# Fitting a nanobody to a phenylalanine loop on XerC

A phenylalanine sits on a short loop of our target, the bacterial site-specific recombinase XerC. Around it, strands and helices offer a mixture of hydrophobic and charged side chains. The binder is a 124-residue nanobody. All structures and binding effects described here come from computation, and none has been measured.

Target sequence: MPASDDERIAAARAYIEALVSHDADKVPFAPGCTRIEFGVKTGFSGDHLRRSLNGGPQYRIIRGTSVPEFTVDGDVVRAKFDLVTKPSIAGRRVGAHIDETFLIPAEDGTIHHIKAVVRPFLTS

Starting nanobody: QVKLEESGGGLVQAGGSLRLSCAASERISSNFVMAWFRQAPGAEREFVAVIFWSDGSTYYADSVKGRFTISRDNAKVTVYLQMNNLKREDTAVYFCAVAPEEGGNLLGFLGGYWGQGTQVTVSS

Structure prediction before any mutation:
Amino acid sequence: MPASDDERIAAARAYIEALVSHDADKVPFAPGCTRIEFGVKTGFSGDHLRRSLNGGPQYRIIRGTSVPEFTVDGDVVRAKFDLVTKPSIAGRRVGAHIDETFLIPAEDGTIHHIKAVVRPFLTS
Amino acid sequence: QVKLEESGGGLVQAGGSLRLSCAASERISSNFVMAWFRQAPGAEREFVAVIFWSDGSTYYADSVKGRFTISRDNAKVTVYLQMNNLKREDTAVYFCAVAPEEGGNLLGFLGGYWGQGTQVTVSS
């Protein structure tokens, strides 16, 4: 039974929520899922991505996200949101604007490929 | 606490070249990544180039590929950005950053160390 647009958005949302919760056990990764950031392969399988989200030190500083803006175009779900980090020393805040696409075919509703654009920002 | 010091910025005519340097204040004993980001006036900070210290792998944003080269001094924690065929669009403050390699993605830089930036201005 094909996945609906809402189910495919829910899959992408589960990934984004795991950035904050550090609990990726329910994220519907395809076994061969990959992640690329600016042409850099940073995720090598569903298992690798799950372990990274569950235990990766880079995620420990994330306090939350803005509400993601989702769009669906064919097999791709796009999410635009901001990461909110814990306050830094000396009062500077670190955040990131995220523009992320998820290849989630309706046929199986699982995440096969992630492309991320991460734009860090520093503000007071 | 690692401090990063960028140098080599300045004013250059379009078509010209500059070489940026970034030196860390102390030795880093674990595997790490160093990167250049830039921020034009009124724009978001964006990725330029990254080098992985473990194997020397390099990656570039599409906008600079073929014109910019990131390199390192293996004896010191120092990274360089050779910028050739500079365009007006390259005008920005250039920031150096370092992050643990074990994070494996650009999110790792959110918890990393950043320099104060060096201004590059390309005139026509």

Numbering runs sequentially along each chain, with no antibody scheme. The loop phenylalanine is target F38, and the nanobody meets it with framework F47 and with L106 from CDR3, its third binding loop. Binder F52 and Y59 in CDR2 lie against target V40. Framework F37 and W114 rest on target P120, while framework E44 forms a salt bridge with target R119.

In each round, a script makes one or two substitutions in the parent sequence, meaning the best design so far. Substitutions always refer to the binder.

## Round 1: E102F and G104H

With these two CDR3 substitutions, predicted binding is essentially unchanged, and the parent sequence stays. E102 has no steady partner, whereas F102 lays its ring against target P57 and Q58. G104 only grazes target T42, and H104 brushes that residue along with E37, V40 and K41.

Nearby, binder G103 loses its backbone hydrogen bond to target Q58 and binder N105 loses packing, while L110 gains contact with target T85. The gains and losses may cancel.

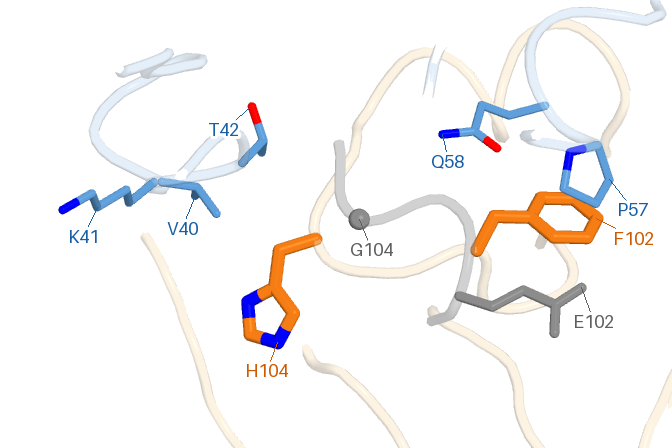
G104H and E102F near target V40, K41, T42, P57 and Q58, with old side chains in gray, new ones in orange and target residues in blue. Here and below, any dashes link polar atoms that lie close in one sampled model; the text goes by what most predictions agree on, which may be fewer bonds.

## Round 2: Y59M and L110F

Changing CDR2 and CDR3 together sharply reduces predicted binding, and the pair is dropped. In the parent sequence, binder Y59 covers target V40, and L110 nestles among target V94, A96 and P120. The variant cannot be placed reliably. Methionine gives up a flat ring and phenylalanine may crowd a leucine-sized space, so either could be responsible.

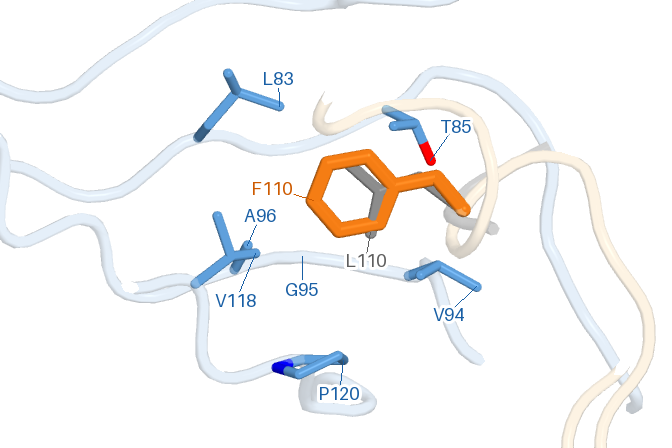
L110F among target L83, T85, V94, G95, A96, V118 and P120.

## Round 3: V50L and F109L

Predicted affinity holds about level with these two leucines, so neither is kept. In CDR2, V50 makes glancing contact with target V40, while the longer L50 reaches target F38. In CDR3, F109 has no consistent contact, and L109 just skims F38. The added hydrophobic contact brings no clear benefit in this combination.

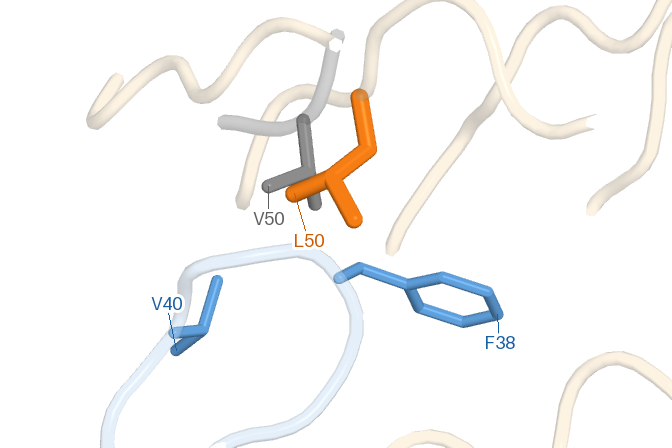
V50L beside target F38 and V40.

## Round 4: N105G and L110K

This CDR3 pair is predicted to destabilize the complex severely and is discarded. Binder N105 normally sits against target E37 and T42 and hydrogen bonds to target Y59. Glycine removes that side chain, while lysine brings a charge to the hydrophobic patch under L110. Burying a charge is usually costly, but with two changes and no dependable structure, that remains a suspicion.

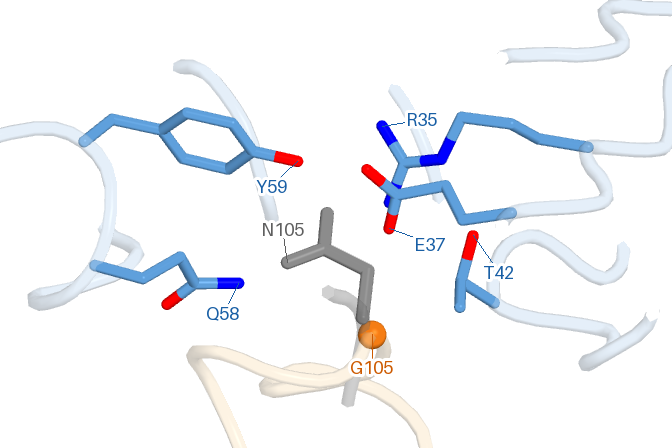
N105G near target R35, E37, T42, Q58 and Y59.

## Round 5: V50L

On its own, V50L improves predicted binding and becomes part of the parent sequence. The contacts explain little: this CDR2 leucine touches target V40 only lightly, as valine did. The one gain is elsewhere, between binder L110 and target T85. The extra carbon may help the neighboring loops settle against the target.

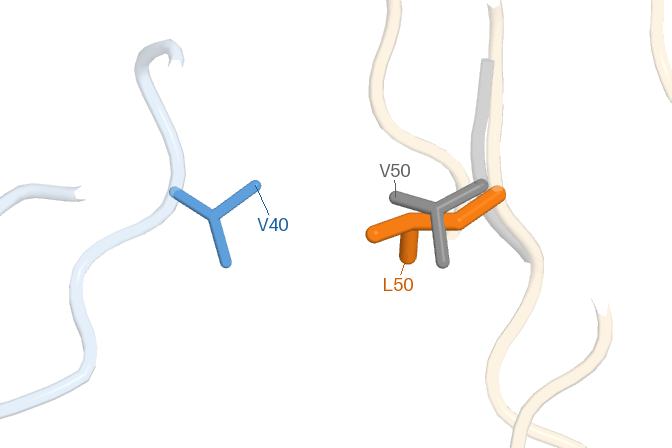
V50L next to target V40.

## Round 6: G104A

Predicted affinity falls steeply with G104A, which is rejected. This CDR3 glycine only brushes target R35, T42 and Q58, yet adding a methyl group leaves the binding mode uncertain. Glycine allows backbone angles that other residues resist, which may matter here. Still, histidine was tolerated alongside E102F in round 1, so any such preference seems to depend on the surrounding sequence.

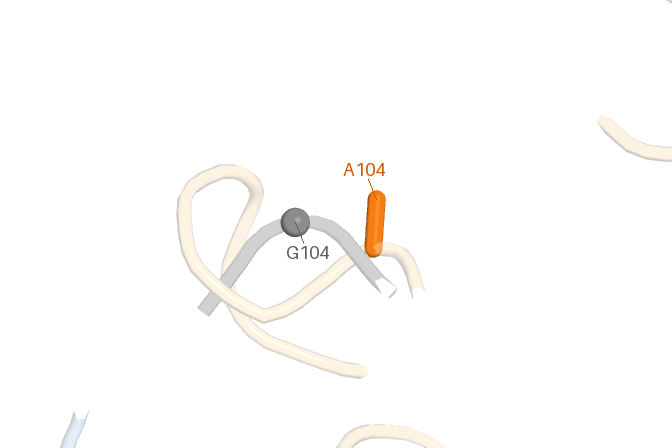
G104A, with no target residue close enough to be drawn.

## Round 7: N105D

The N105D variant underperforms badly in silico and is set aside. The parent's CDR3 asparagine lies against target E37, T42 and Q58 and hydrogen bonds to target Y59. Aspartate has nearly the same shape, but no convincing complex emerges. A plausible cause is repulsion between its negative charge and target E37.

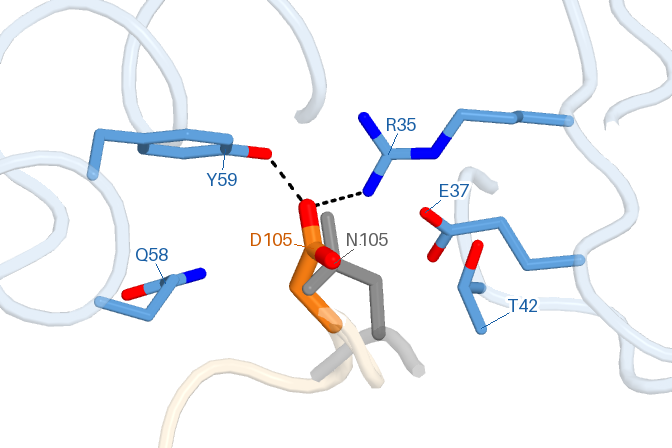
N105D among target R35, E37, T42, Q58 and Y59.

## Round 8: L106I

Swapping leucine for its isomer at CDR3 position 106 reduces predicted binding, so leucine stays. L106 presses its side chain against target F38 and hydrogen bonds through its backbone to target E37. The isoleucine variant has no trustworthy placement. Isoleucine branches closer to the backbone, which could disturb both interactions despite its similar hydrophobicity.

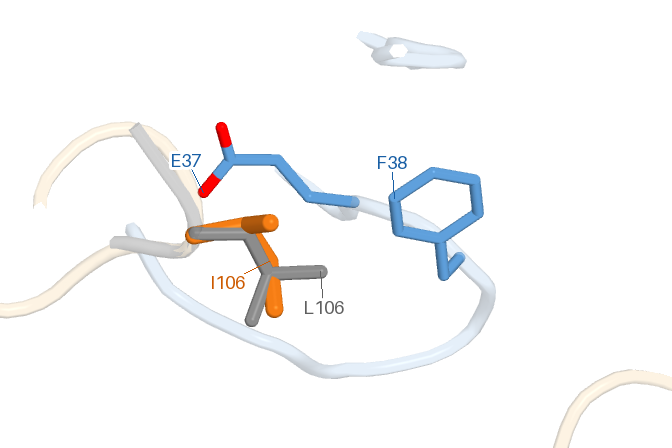
L106I beside target E37 and F38.

## Round 9: G103L

G103L leaves predicted binding about where it was and is not carried forward. The backbone hydrogen bond from this CDR3 position to target Q58 survives, and the leucine adds packing against target P57 and Q58. There appears to be room for a side chain here, though filling it earns no clear advantage.

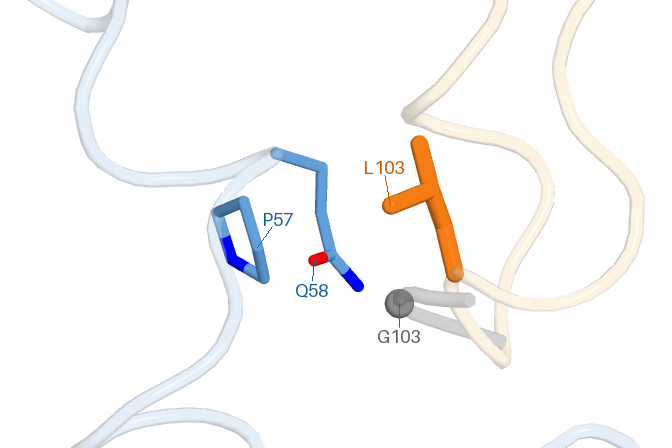
G103L next to target P57 and Q58.

## Round 10: L107Q

A large drop in predicted affinity follows L107Q, and the parent sequence is retained. In CDR3, L107 fits against target Y59, L83 and V118, a largely hydrophobic group. With glutamine, the nanobody's position becomes unclear. Its amide probably gives up hydrogen bonds to water without finding good replacements.

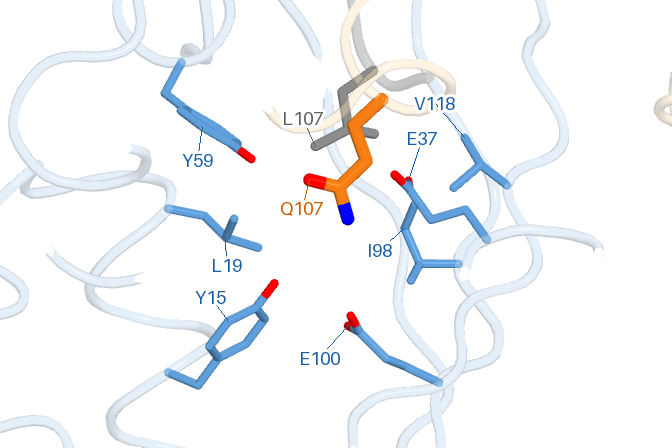
L107Q with target Y15, L19, E37, Y59, I98, E100 and V118.

## Round 11: F52I

F52I underperforms the parent sequence in silico and goes no further. The CDR2 phenylalanine rests on target V40, while the isoleucine variant yields no reliable arrangement. Both residues are hydrophobic, so the difference may lie in shape: a broad ring can cover a valine in a way that a shorter, branched chain cannot.

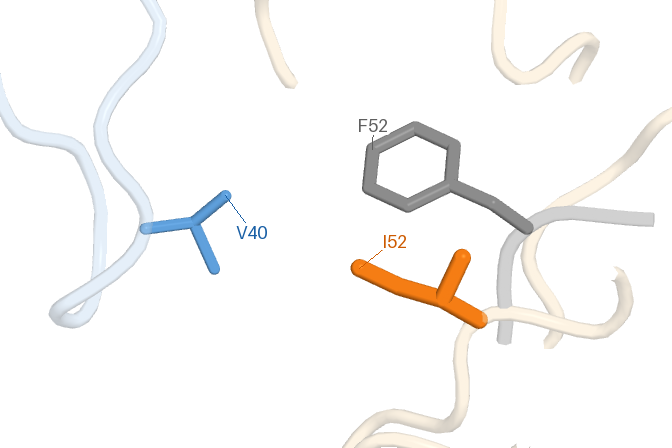
F52I beside target V40.

## Round 12: N105I

Isoleucine at CDR3 position 105 is predicted to destabilize the complex strongly, and it is rejected. It cannot make the asparagine's hydrogen bond to target Y59, and it brings branched bulk up to target E37, T42 and Q58. The resulting structure is too uncertain to interpret. Since this side chain is neutral, charge alone cannot explain the position's sensitivity.

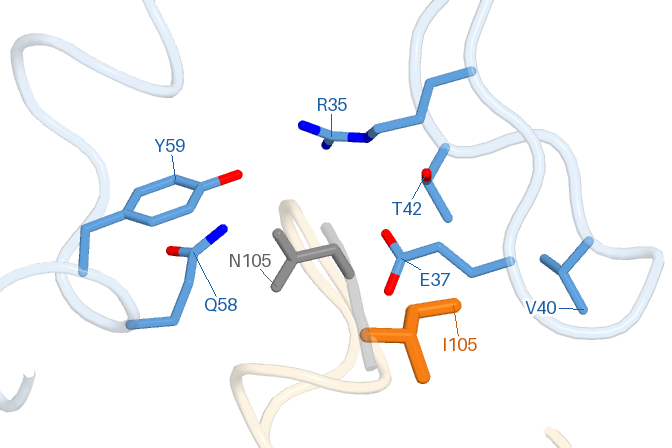
N105I among target R35, E37, V40, T42, Q58 and Y59.

## Round 13: N105G and F109L

Predicted affinity rises with this CDR3 pair, and both substitutions join the parent sequence. G105 gives up the hydrogen bond to target Y59 and only skims target R35, E37, T42 and Q58. L109 lightly touches target F38, where F109 had no steady contact. Elsewhere, binder R45 gains target P120 and L106 gains target T42, while L107 loses target L83.

The loop may be settling into a better fit, though neither substitution can claim the credit alone. The asparagine's hydrogen bond is dispensable in this setting, which casts more suspicion on L110K in round 4.

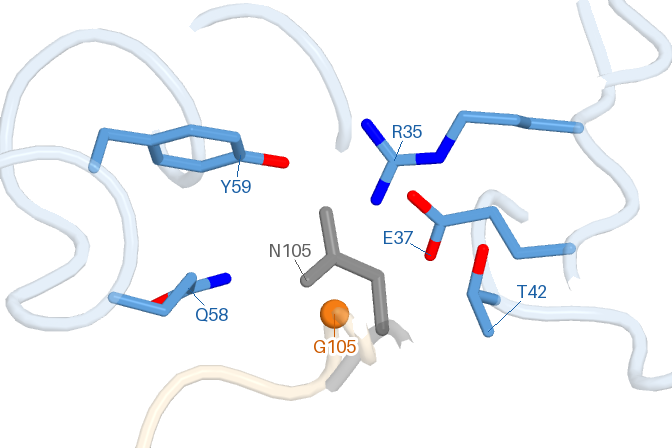
N105G beside target R35, E37, T42, Q58 and Y59.

## Round 14: Y59G

Predicted binding is reduced by Y59G, so the CDR2 tyrosine remains. Its ring covers target V40, which glycine hardly reaches, and that lost packing is the likely cost. Removing the side chain does less harm than the pair in round 2. That hints at a problem with L110F, although the parent sequences differ.

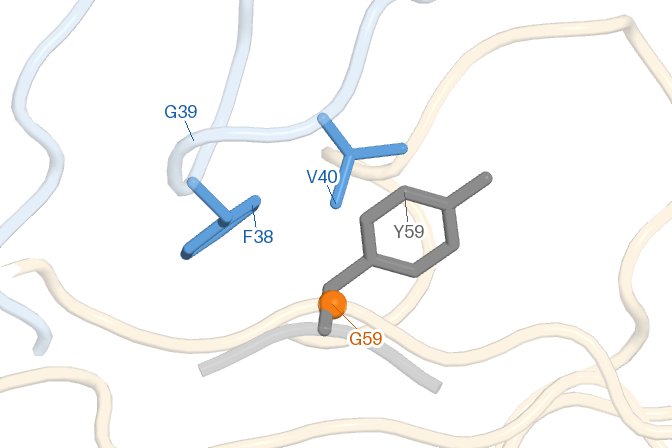
Y59G near target F38, G39 and V40.

## Round 15: E102L and G104Y

Together, these CDR3 substitutions underperform by a wide margin in silico, and neither is kept. In the parent sequence, E102 grazes target P57 and Q58, and G104 grazes target T42 and Q58. The variant has no credible binding geometry. Given the result for G104A, tyrosine at 104 is the likelier problem, but the leucine's effect cannot be separated.

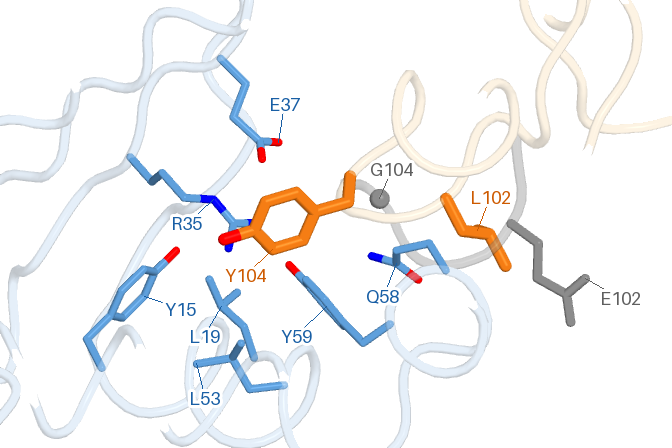
G104Y and E102L laid onto the parent's pose, with target Y15, L19, R35, E37, L53, Q58 and Y59.

## Round 16: E102Y

E102Y is predicted to stabilize the complex and enters the parent sequence. Where the CDR3 glutamate only brushed target P57 and Q58, tyrosine packs against both. Aromatic rings sit well on proline, which offers a likely explanation. Phenylalanine made the same contacts in round 1, where G104H may have masked a benefit.

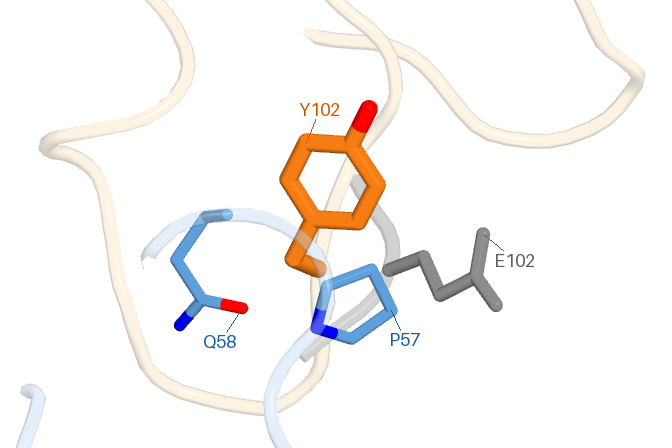
E102Y against target P57 and Q58.

## Round 17: G105L

With G105L, predicted affinity falls sharply, and glycine is retained. This CDR3 position passes close to target R35, E37, T42 and Q58, and the leucine variant cannot be positioned with confidence. As with isoleucine, a bulky hydrophobic group seems poorly suited to these close, polar surroundings.

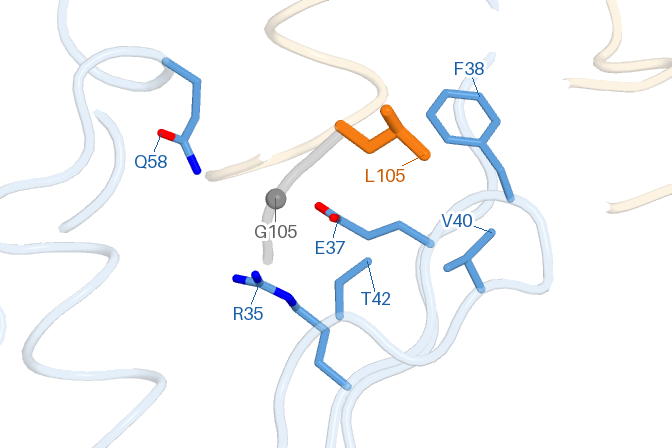
G105L laid onto the parent's pose, with target R35, E37, F38, V40, T42 and Q58.

## Round 18: G104S and G105L

Replacing both of these CDR3 glycines greatly reduces predicted binding, so the parent sequence stands. In that parent, G104 makes a backbone hydrogen bond to target R35, and G105 skims the polar residues nearby. The variant again lacks a dependable structure. G105L alone is enough for a large loss, so this round says little about serine.

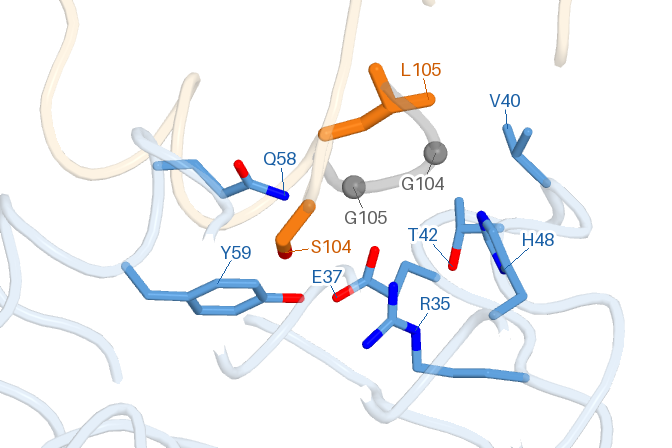
G104S and G105L laid onto the parent's pose, with target R35, E37, V40, T42, H48, Q58 and Y59.

## The final design

The best design is the one from round 16, carrying V50L, E102Y, N105G and F109L. It far outperforms the starting nanobody in silico, and its interface is predicted with confidence.

Final nanobody: QVKLEESGGGLVQAGGSLRLSCAASERISSNFVMAWFRQAPGAEREFVALIFWSDGSTYYADSVKGRFTISRDNAKVTVYLQMNNLKREDTAVYFCAVAPEYGGGLLGLLGGYWGQGTQVTVSS

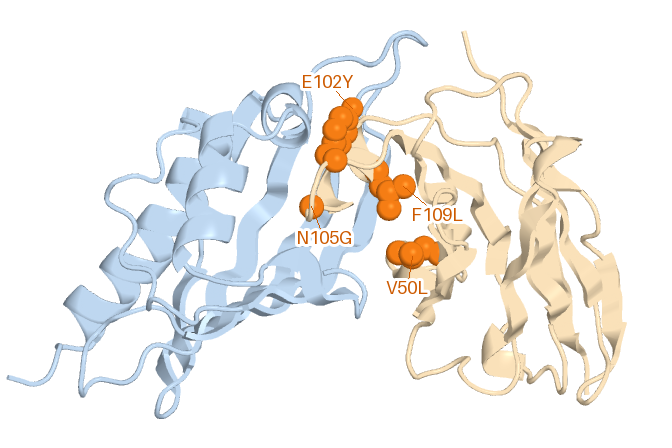
The whole final complex, with the target in pale blue, the binder in pale orange and side chains that differ from the start as orange spheres.

## What this target wants from a binder

The predictions favor a hydrophobic cover over target F38 and V40. Binder F37, F47, L50, L106 and L109 surround the phenylalanine, while the rings of binder F52 and Y59 lie on the valine. Shape appears to count, since isoleucine does not stand in for L106 or F52.

On the target's strands, the favored design places L107 against V118 and L110 against T85, V94, A96, V118 and P120. Framework F37, R45 and W114 also meet target P120, and E44 pairs with target R119, though no round tests these framework residues. Against target P57 and Q58, the predictions prefer tyrosine to glutamate at binder position 102.

Near target R35 and E37, the favored CDR3 makes its hydrogen bonds through the backbone, at G104 and L106, and has glycine at 105, adopted together with L109. The predictions argue against acidic or bulky hydrophobic residues at 105, alanine at 104, a polar side chain at 107 and removing the ring at 59. Lysine and phenylalanine at 110 appear only in unfavorable pairs, which leaves leucine as the best-supported choice there.